Designing a minibinder for an Amycolatopsis DNA nickase

How does a small protein cover a greasy surface that is interspersed with charges? This site on a DNA nickase from Amycolatopsis is mostly helical, and its valine, alanine, isoleucine and methionine side chains lie among glutamates, lysines and arginines. Shielding nonpolar atoms from water is generally favorable, while burying a charge without a partner is costly.

Target sequence: MAAPTRTDLITVITDDHRDVERVFAELESEPGAGDRKDVVDHVIAELVRHSVAEEQLVYRAAREHLDDGDEIADHEIEKHAETEKLMKRLERESPGEPEYEELLGKLIADVRRHIRDEETGLLPRLREACSAGELDQLGERVLAAKKVAPSPRRRI

Starting binder, 66 residues: MSDEEAERRKDELLDRIVNAKTPEEQERAIRAYYEFMDAYLRAGGSLFLSPFMQAYEVFKALLAAR

Predicted structure:
Amino acid sequence: MAAPTRTDLITVITDDHRDVERVFAELESEPGAGDRKDVVDHVIAELVRHSVAEEQLVYRAAREHLDDGDEIADHEIEKHAETEKLMKRLERESPGEPEYEELLGKLIADVRRHIRDEETGLLPRLREACSAGELDQLGERVLAAKKVAPSPRRRI
Amino acid sequence: MSDEEAERRKDELLDRIVNAKTPEEQERAIRAYYEFMDAYLRAGGSLFLSPFMQAYEVFKALLAAR
């Protein structure tokens, strides 16, 4: 069943979260898959785009609308930088190495924690603080950018 | 091509994405960016720019576009 088309920023962000989690669950269920590197590299590209949308739109909205928004945004950007370190290492490594699986497990855990914290904290606060019209406009910007920028990744 | 030349060309291509006036121009600019980076890296270029950093730069440019 296809999800309803809602374009507000919070829905766009949480749809990304569901998509990423689906891939994580797949990776965990099939640790020996022959296309593992490609799947991991693809979800990393998705996480990078997701993080950009958060930094440019979500955290900016937090700074604008929440009394502690600057503190929240700075903290979340620092967390993105730590996750980026894991992603850079995974990009350079190969699934056949024990260290790769350890790094992947840490990435998955860190991203799941981020999703949980964001969906139970920041995102509900933004839904209350931002107008529906603002959230719709911001969500449309993300979706329009995604339509135009397919990321042609080649693992080969 | 030198790393400095590659960096300038990369930045020019990203600027084309930011400043594109039509969807067709924007799509061509994005394609040109990825084709340039792919050709440069395949030719043994030493500019260190991973696939996810390429995605980051393109998406940031699209969100900054007017």

All structures and binding effects described here are computed predictions, with no experimental measurement behind them.

The starting binder meets the target mainly through helix 3, including Phe52, Tyr56, Phe59, Leu62 and Leu63, with further contact from helix 2 and the loop residue Ser50. Each variant is made from and compared with the current lead, the best design so far. Replacements always refer to the binder.

What does Tyr56Phe + Phe59Leu do to the starting design? It weakens the modelled interaction, and neither replacement is kept. On helix 3, Tyr56 lies against the target's Val48 and Val52, and Phe59 against its Arg49, Val52, Ala145 and Lys146. The variant removes a hydroxyl from one and an aromatic ring from the other. It cannot be placed reliably on the target, and the two effects cannot be separated here.

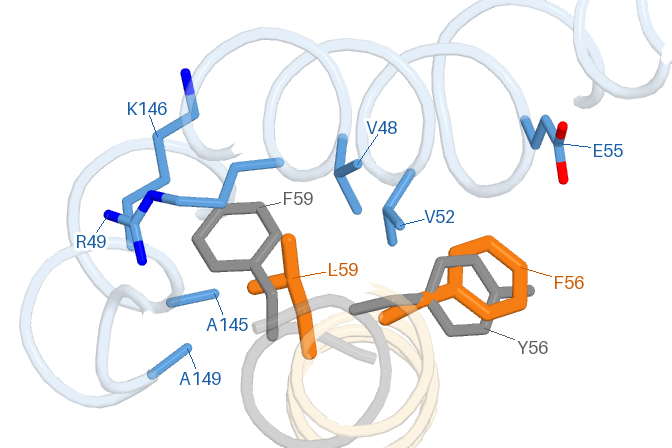
Tyr56Phe + Phe59Leu, with old side chains in gray, new ones in orange and target residues, including Val48, Val52 and Ala145, in blue. Each close-up shows one of several predicted models, with close polar atoms joined by dashes; the text goes by what most predictions agree on, which may be fewer bonds.

How does Asn19Arg + Glu27Val fare? It scores above the starting design and becomes the current lead. Position 19, on helix 1, has no lasting contact before or after. On helix 2, Val27 reaches the target's Val148, where Glu27 had no steady partner. Binder Ile30 also gains target Pro150, and binder Met53 gains target Lys88. Added nonpolar contact is a plausible cause, though neither replacement is tested alone.

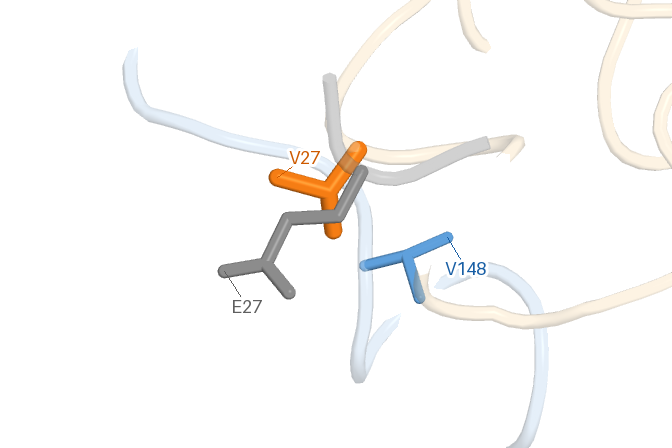
Glu27Val beside target Val148.

What happens with Phe52Leu? The modelled interaction gets stronger, and Leu52 is carried forward. Just before this replacement, Phe52, near the start of helix 3, touches the target's Ile44 and Glu91. Leucine keeps both, adds Val48 and Met87, and makes a backbone hydrogen bond to Glu91, suggesting that it settles in better than a rigid ring. Elsewhere, binder Tyr34 and Gln54 pick up contacts with target Arg155.

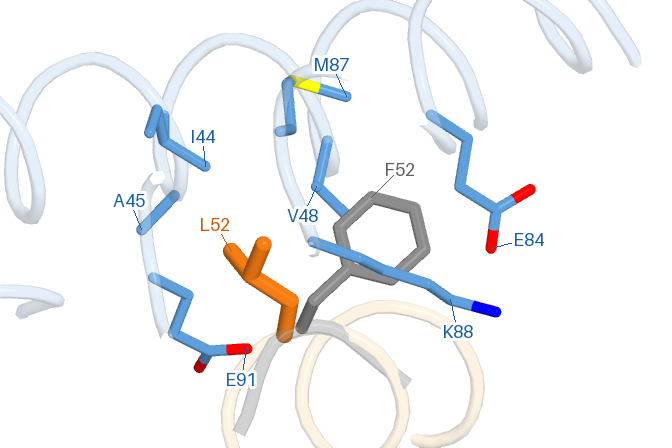
Phe52Leu among target Ile44, Val48, Met87 and Glu91.

And Leu52Trp? This variant scores below the current lead, so leucine stays. Tryptophan reaches the target's Glu84 and Lys88 and adds a hydrogen bond to Glu91, but gives up Met87. Binder Met53 loses its own contact with Glu84 and Lys88, and binder Tyr34 leaves target Arg155. The large ring may gain its contacts at its neighbor's expense.

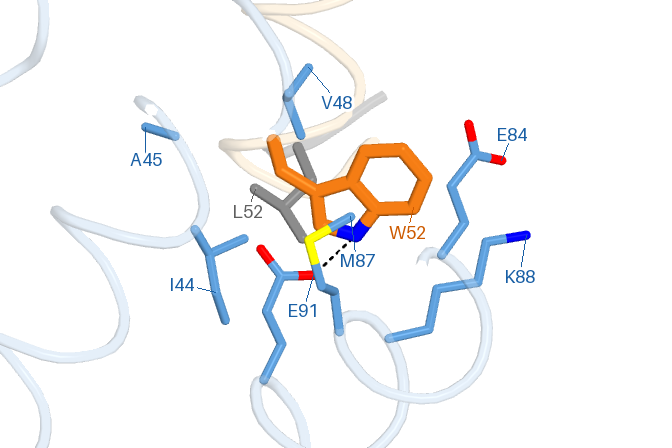
Leu52Trp with target Glu84, Met87, Lys88 and Glu91.

Does Tyr34Leu make a difference? The modelled interaction is about the same, and tyrosine is retained. From helix 2, Tyr34 rests on the target's loop residues Pro150 and Arg155. Leucine only grazes Pro150, and the hydrogen bond from binder Gln54 to Arg155 disappears. These loop contacts therefore seem to contribute little.

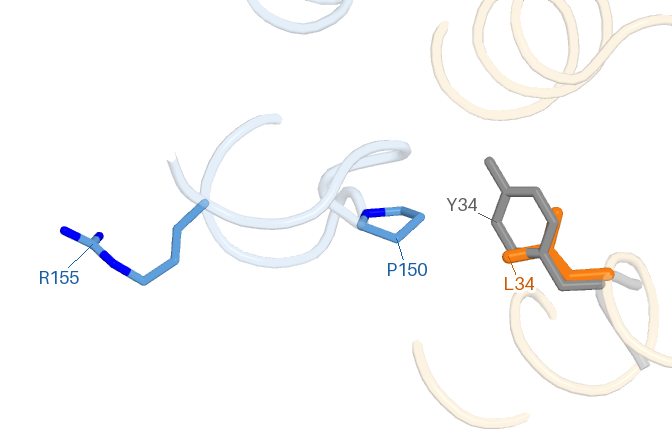
Tyr34Leu near target Pro150 and Arg155.

What about Tyr34Trp? It scores far below the current lead and is dropped. Tryptophan trades the target's Pro150 and Arg155 for a glancing touch on Pro152. Binder Gln54 loses its hydrogen bond, while binder Arg66 meets target Arg141. Leucine gave up much the same contacts without penalty, so those losses do not explain the result. The larger ring may be hard to accommodate.

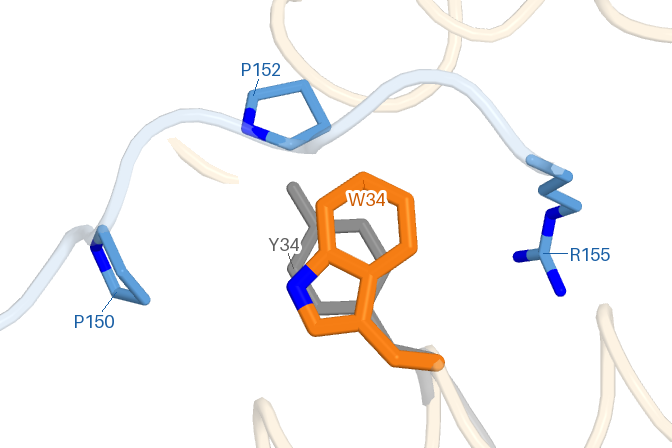
Tyr34Trp near target Pro150, Pro152 and Arg155.

How does the design respond to Phe59Ile? The modelled interaction gets much weaker, and Phe59 stays. In the current lead, its ring spans Arg49 and Val52 on one target helix and Ala145, Lys146 and Ala149 at the end of another. With isoleucine, no dependable binding arrangement emerges. A shorter side chain that branches near the backbone probably cannot bridge these surfaces, even though it is nonpolar.

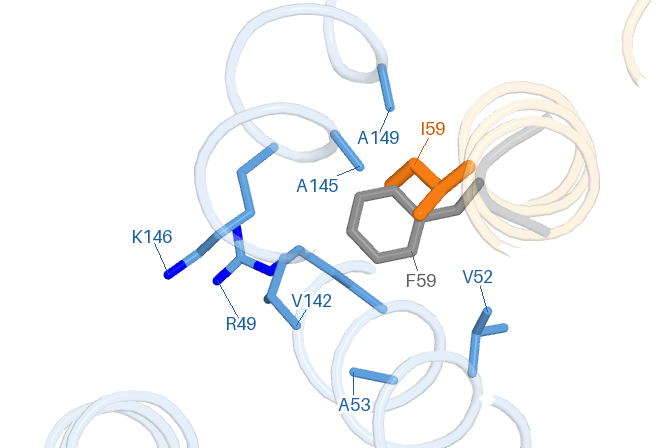
Phe59Ile with target Arg49, Val52, Ala145, Lys146 and Ala149.

Where does Ile30Val + Phe59Trp land? It scores below the current lead and is set aside. On helix 2, the shorter Val30 keeps target Val148 but loses Pro150. Trp59 keeps the target partners of phenylalanine except Ala149. Binder Tyr34 and Met53 also lose contacts, and binder Arg66 comes near the similarly charged target Arg141. Either replacement, or both, could be responsible.

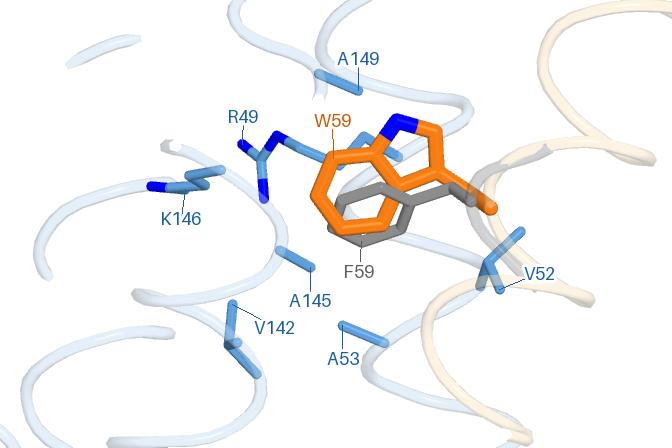
Phe59Trp with target Arg49, Val52, Ala145, Lys146 and Ala149.

What follows from Leu62Val? The modelled interaction weakens, so Leu62 remains. Late in helix 3, leucine covers a nonpolar patch formed by the target's Ala145, Val148 and Ala149. Valine, a carbon shorter, misses Ala149, and binder Tyr34 and Gln54 part from target Arg155. Reach appears to matter against such small target side chains.

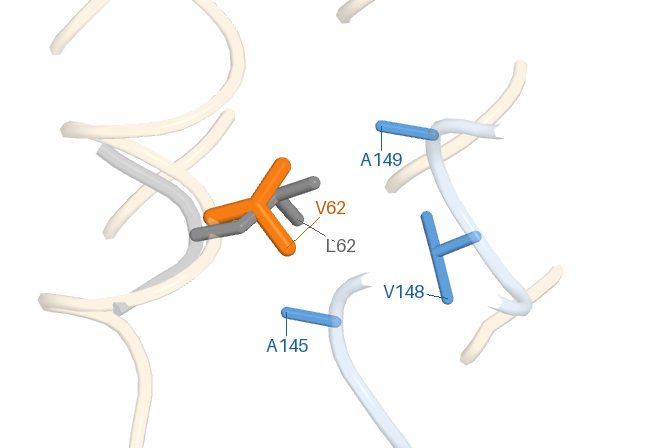
Leu62Val facing target Ala145, Val148 and Ala149.

What is the effect of Leu52Lys? The variant scores far below the current lead and is discarded. Leucine sits against the target's Ile44, Val48, Met87 and Glu91, whereas the lysine variant has no trustworthy placement. Although lysine could in principle pair with Glu91, the cost of putting a charge among the nonpolar residues probably dominates.

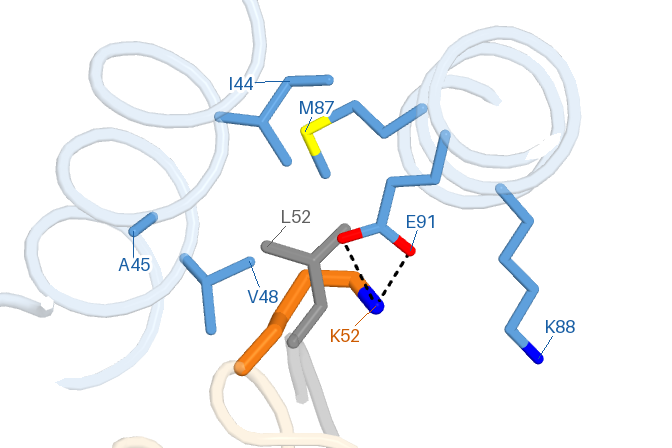
Leu52Lys among target Ile44, Val48, Met87 and Glu91.

How does Leu62Glu compare? Its modelled interaction is much weaker, and the current lead stands. The predicted complex is too uncertain for new contacts to be read. Leucine's target partners, Ala145, Val148 and Ala149, have no side chains able to compensate a carboxylate for losing water, which is a likely reason.

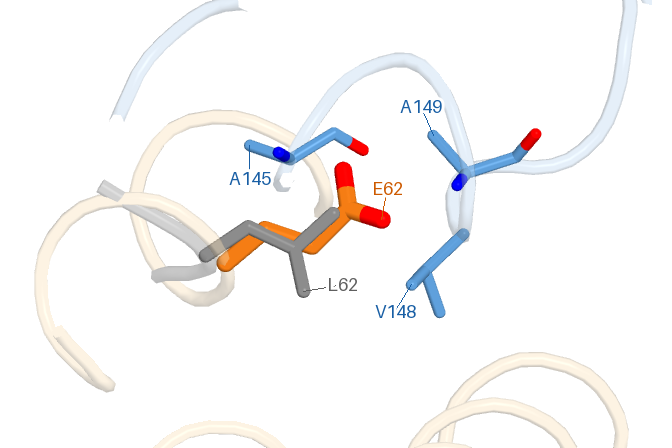
Leu62Glu facing target Ala145, Val148 and Ala149.

What does Phe59Leu do on its own? It scores far below the current lead and is not kept. Where phenylalanine links the target's Val52 and Ala145 surfaces, leucine leaves the binder without a well-defined position. Taken with the isoleucine result, this suggests that the breadth of the flat ring matters more than where an aliphatic substitute branches.

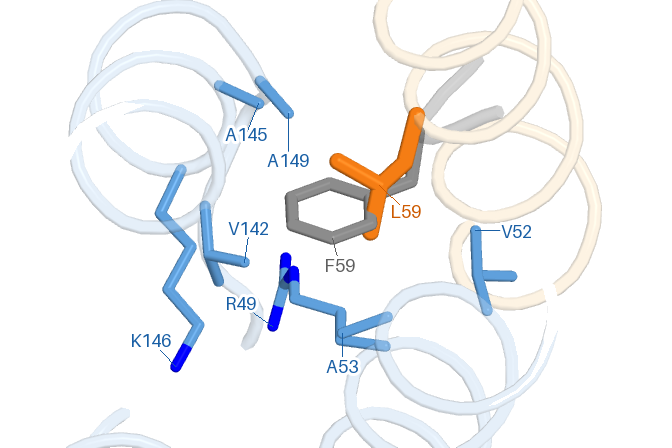
Phe59Leu with target Arg49, Val52, Ala145, Lys146 and Ala149.

Does Asp38Glu change anything? The variant scores about level with the current lead, which keeps Asp38. This helix 2 aspartate forms a salt bridge with target Arg155. The longer glutamate has the same charge but finds no stable partner, and binder Tyr34 and Gln54 lose Arg155 too. That arginine again looks dispensable, perhaps because water competes well for it.

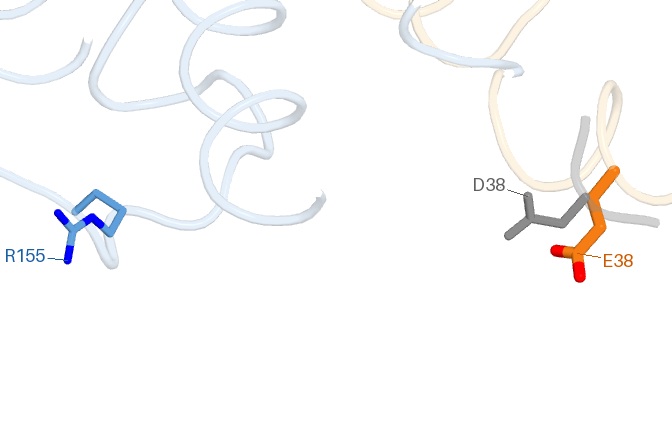
Asp38Glu beside target Arg155.

What comes of Leu52Asn? The modelled interaction gets weaker, and leucine is retained. Asparagine is close to leucine in size but polar. It still touches the target's Val48 and hydrogen bonds to Glu91, yet loses Ile44 and Met87. The polar contact apparently cannot make up for the nonpolar surface left uncovered.

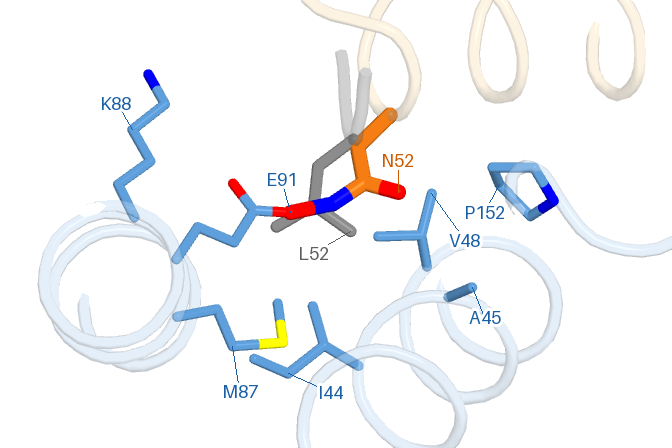
Leu52Asn among target Ile44, Val48, Met87 and Glu91.

And Phe59Asp? It scores far below the current lead and goes no further. Of the ring's target partners, aspartate keeps only Val52, and it forms no salt bridge with Arg49 or Lys146. Binder Ile30 and Tyr34 also come away from target Pro150. The nearby arginine and lysine may serve mainly as packing surfaces, so their presence need not call for an acid.

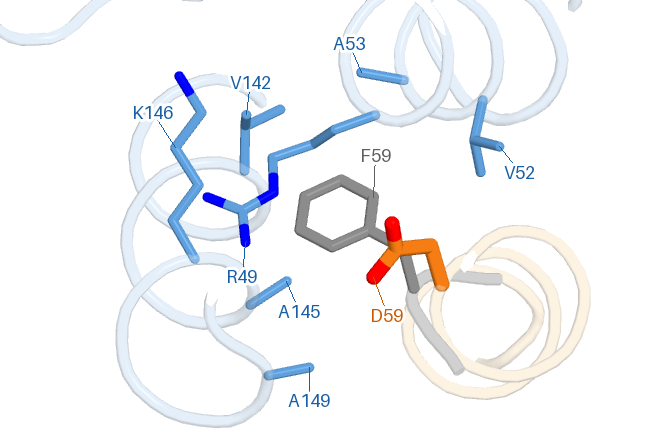
Phe59Asp with target Arg49, Val52, Ala145 and Lys146.

How does Tyr56Lys turn out? The modelled interaction gets stronger, and this variant becomes the current lead. Tyr56 lies on the target's Val48 and Val52 and, by this stage, hydrogen bonds to Glu55. Lysine keeps both valine contacts and exchanges that bond for a salt bridge with target Glu84. The likely benefit is that its carbon chain covers the valines while its tip finds an opposite charge. Binder Lys60 also shifts from target Gln56 to Val52, and binder Gln54 releases target Arg155.

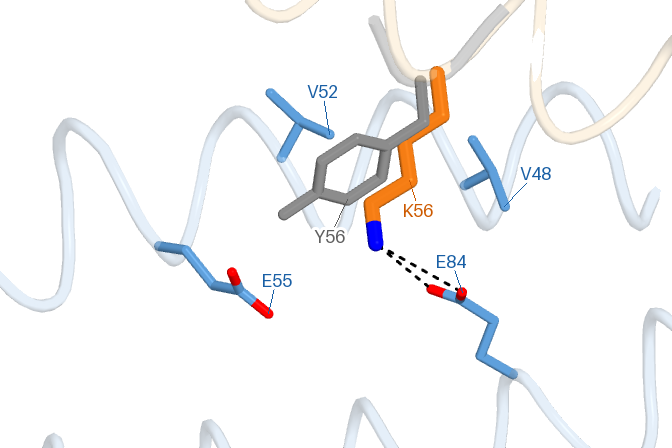
Tyr56Lys with target Val48, Val52, Glu55 and Glu84.

What happens with Lys60Arg? The modelled interaction is essentially unchanged, so Lys60 stays. This helix 3 lysine leans on target Val52, while arginine keeps the positive charge and only brushes the target's Val52 and Gln56. Close packing from this position seems to add little.

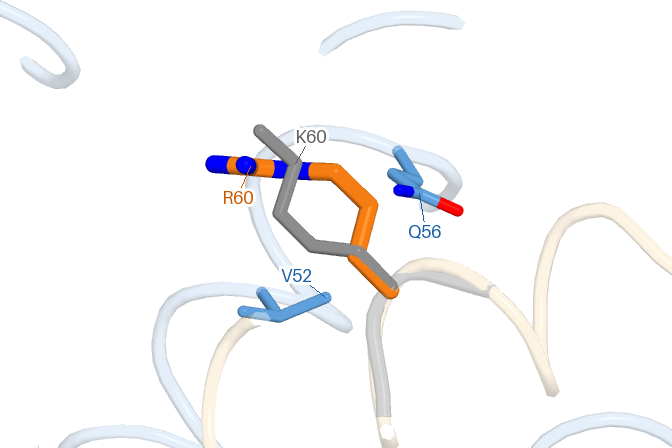
Lys60Arg near target Val52 and Gln56.

How does Met53Phe fare? It scores below the current lead, and methionine is kept. Early in helix 3, Met53 lies along the target's Glu84 and Lys88. Phenylalanine makes no persistent contact, and neighboring binder Leu52 loses a contact it now has with target Ala45. A flexible chain may follow this surface better than a stiff ring.

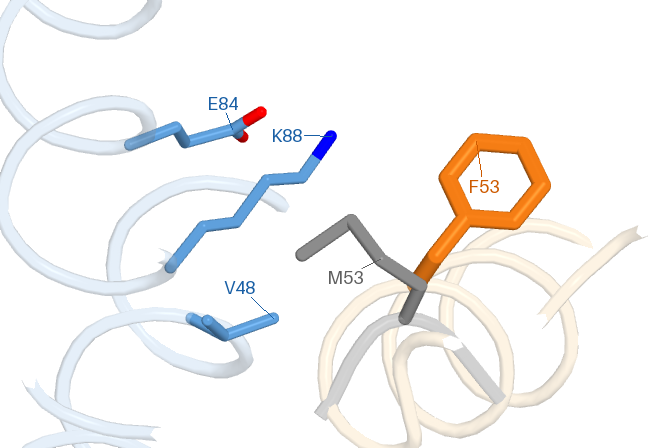
Met53Phe with target Val48, Glu84 and Lys88.

What does Lys60Leu do? It scores about the same as the current lead and is not adopted. Leucine removes the charge, keeps target Val52 and adds target Gln56. Since lysine, arginine and leucine perform alike, the charge at position 60 appears unimportant.

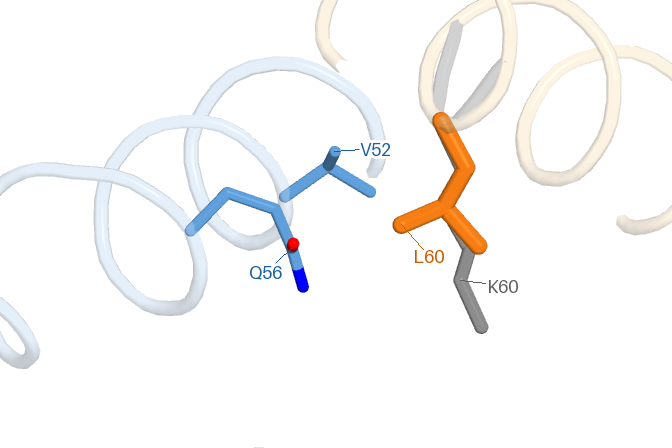
Lys60Leu near target Val52 and Gln56.

Which design is best overall? It carries Asn19Arg + Glu27Val + Phe52Leu + Tyr56Lys. Its modelled interaction is much stronger than that of the starting design, and its interface is predicted with confidence.

Final binder: MSDEEAERRKDELLDRIVRAKTPEEQVRAIRAYYEFMDAYLRAGGSLFLSPLMQAKEVFKALLAAR

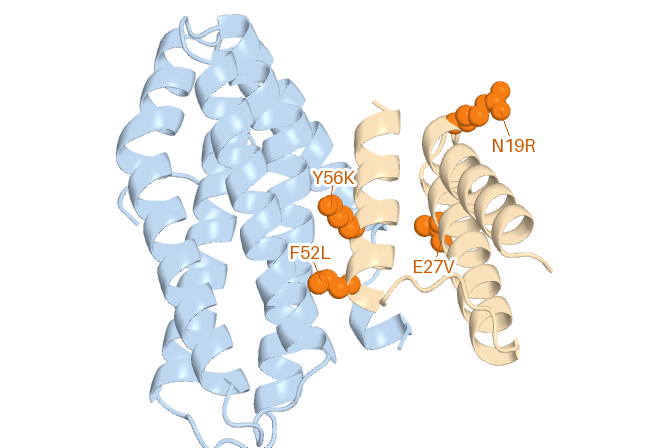
The whole final complex, with the target in pale blue, the binder in pale orange and side chains that differ from the start as orange spheres.

What, then, does this target want from a binder? The predictions favor a helix with closely fitted nonpolar side chains at positions 52, 59 and 62. Leucine does best at 52, against the target's Ile44, Ala45, Val48 and Met87. Phenylalanine at 59 bridges the target surfaces around Val52 and Ala145, and leucine at 62 covers target Ala145, Val148 and Ala149. Alongside these, the predictions favor lysine at 56, paired with target Glu84, and flexible methionine at 53.

Binder Val27 and Ile30 extend the nonpolar contact around target Val148, though neither position is varied alone. Binder Ser50 hydrogen bonds to target Glu91 and binder Leu63 lies on target Val52, Ala53 and Ala145, but their importance is untested. Position 60 tolerates the replacements tried, and contacts with target Arg155 appear optional.

The predictions disfavor charged or polar side chains at 52, 59 and 62, aliphatic substitutes for the ring at 59, a shorter chain at 62, aromatic rings at 52 or 53, and tryptophan at 34. Charge on the binding face looks most useful where the side chain can preserve nonpolar contact and still reach an oppositely charged partner.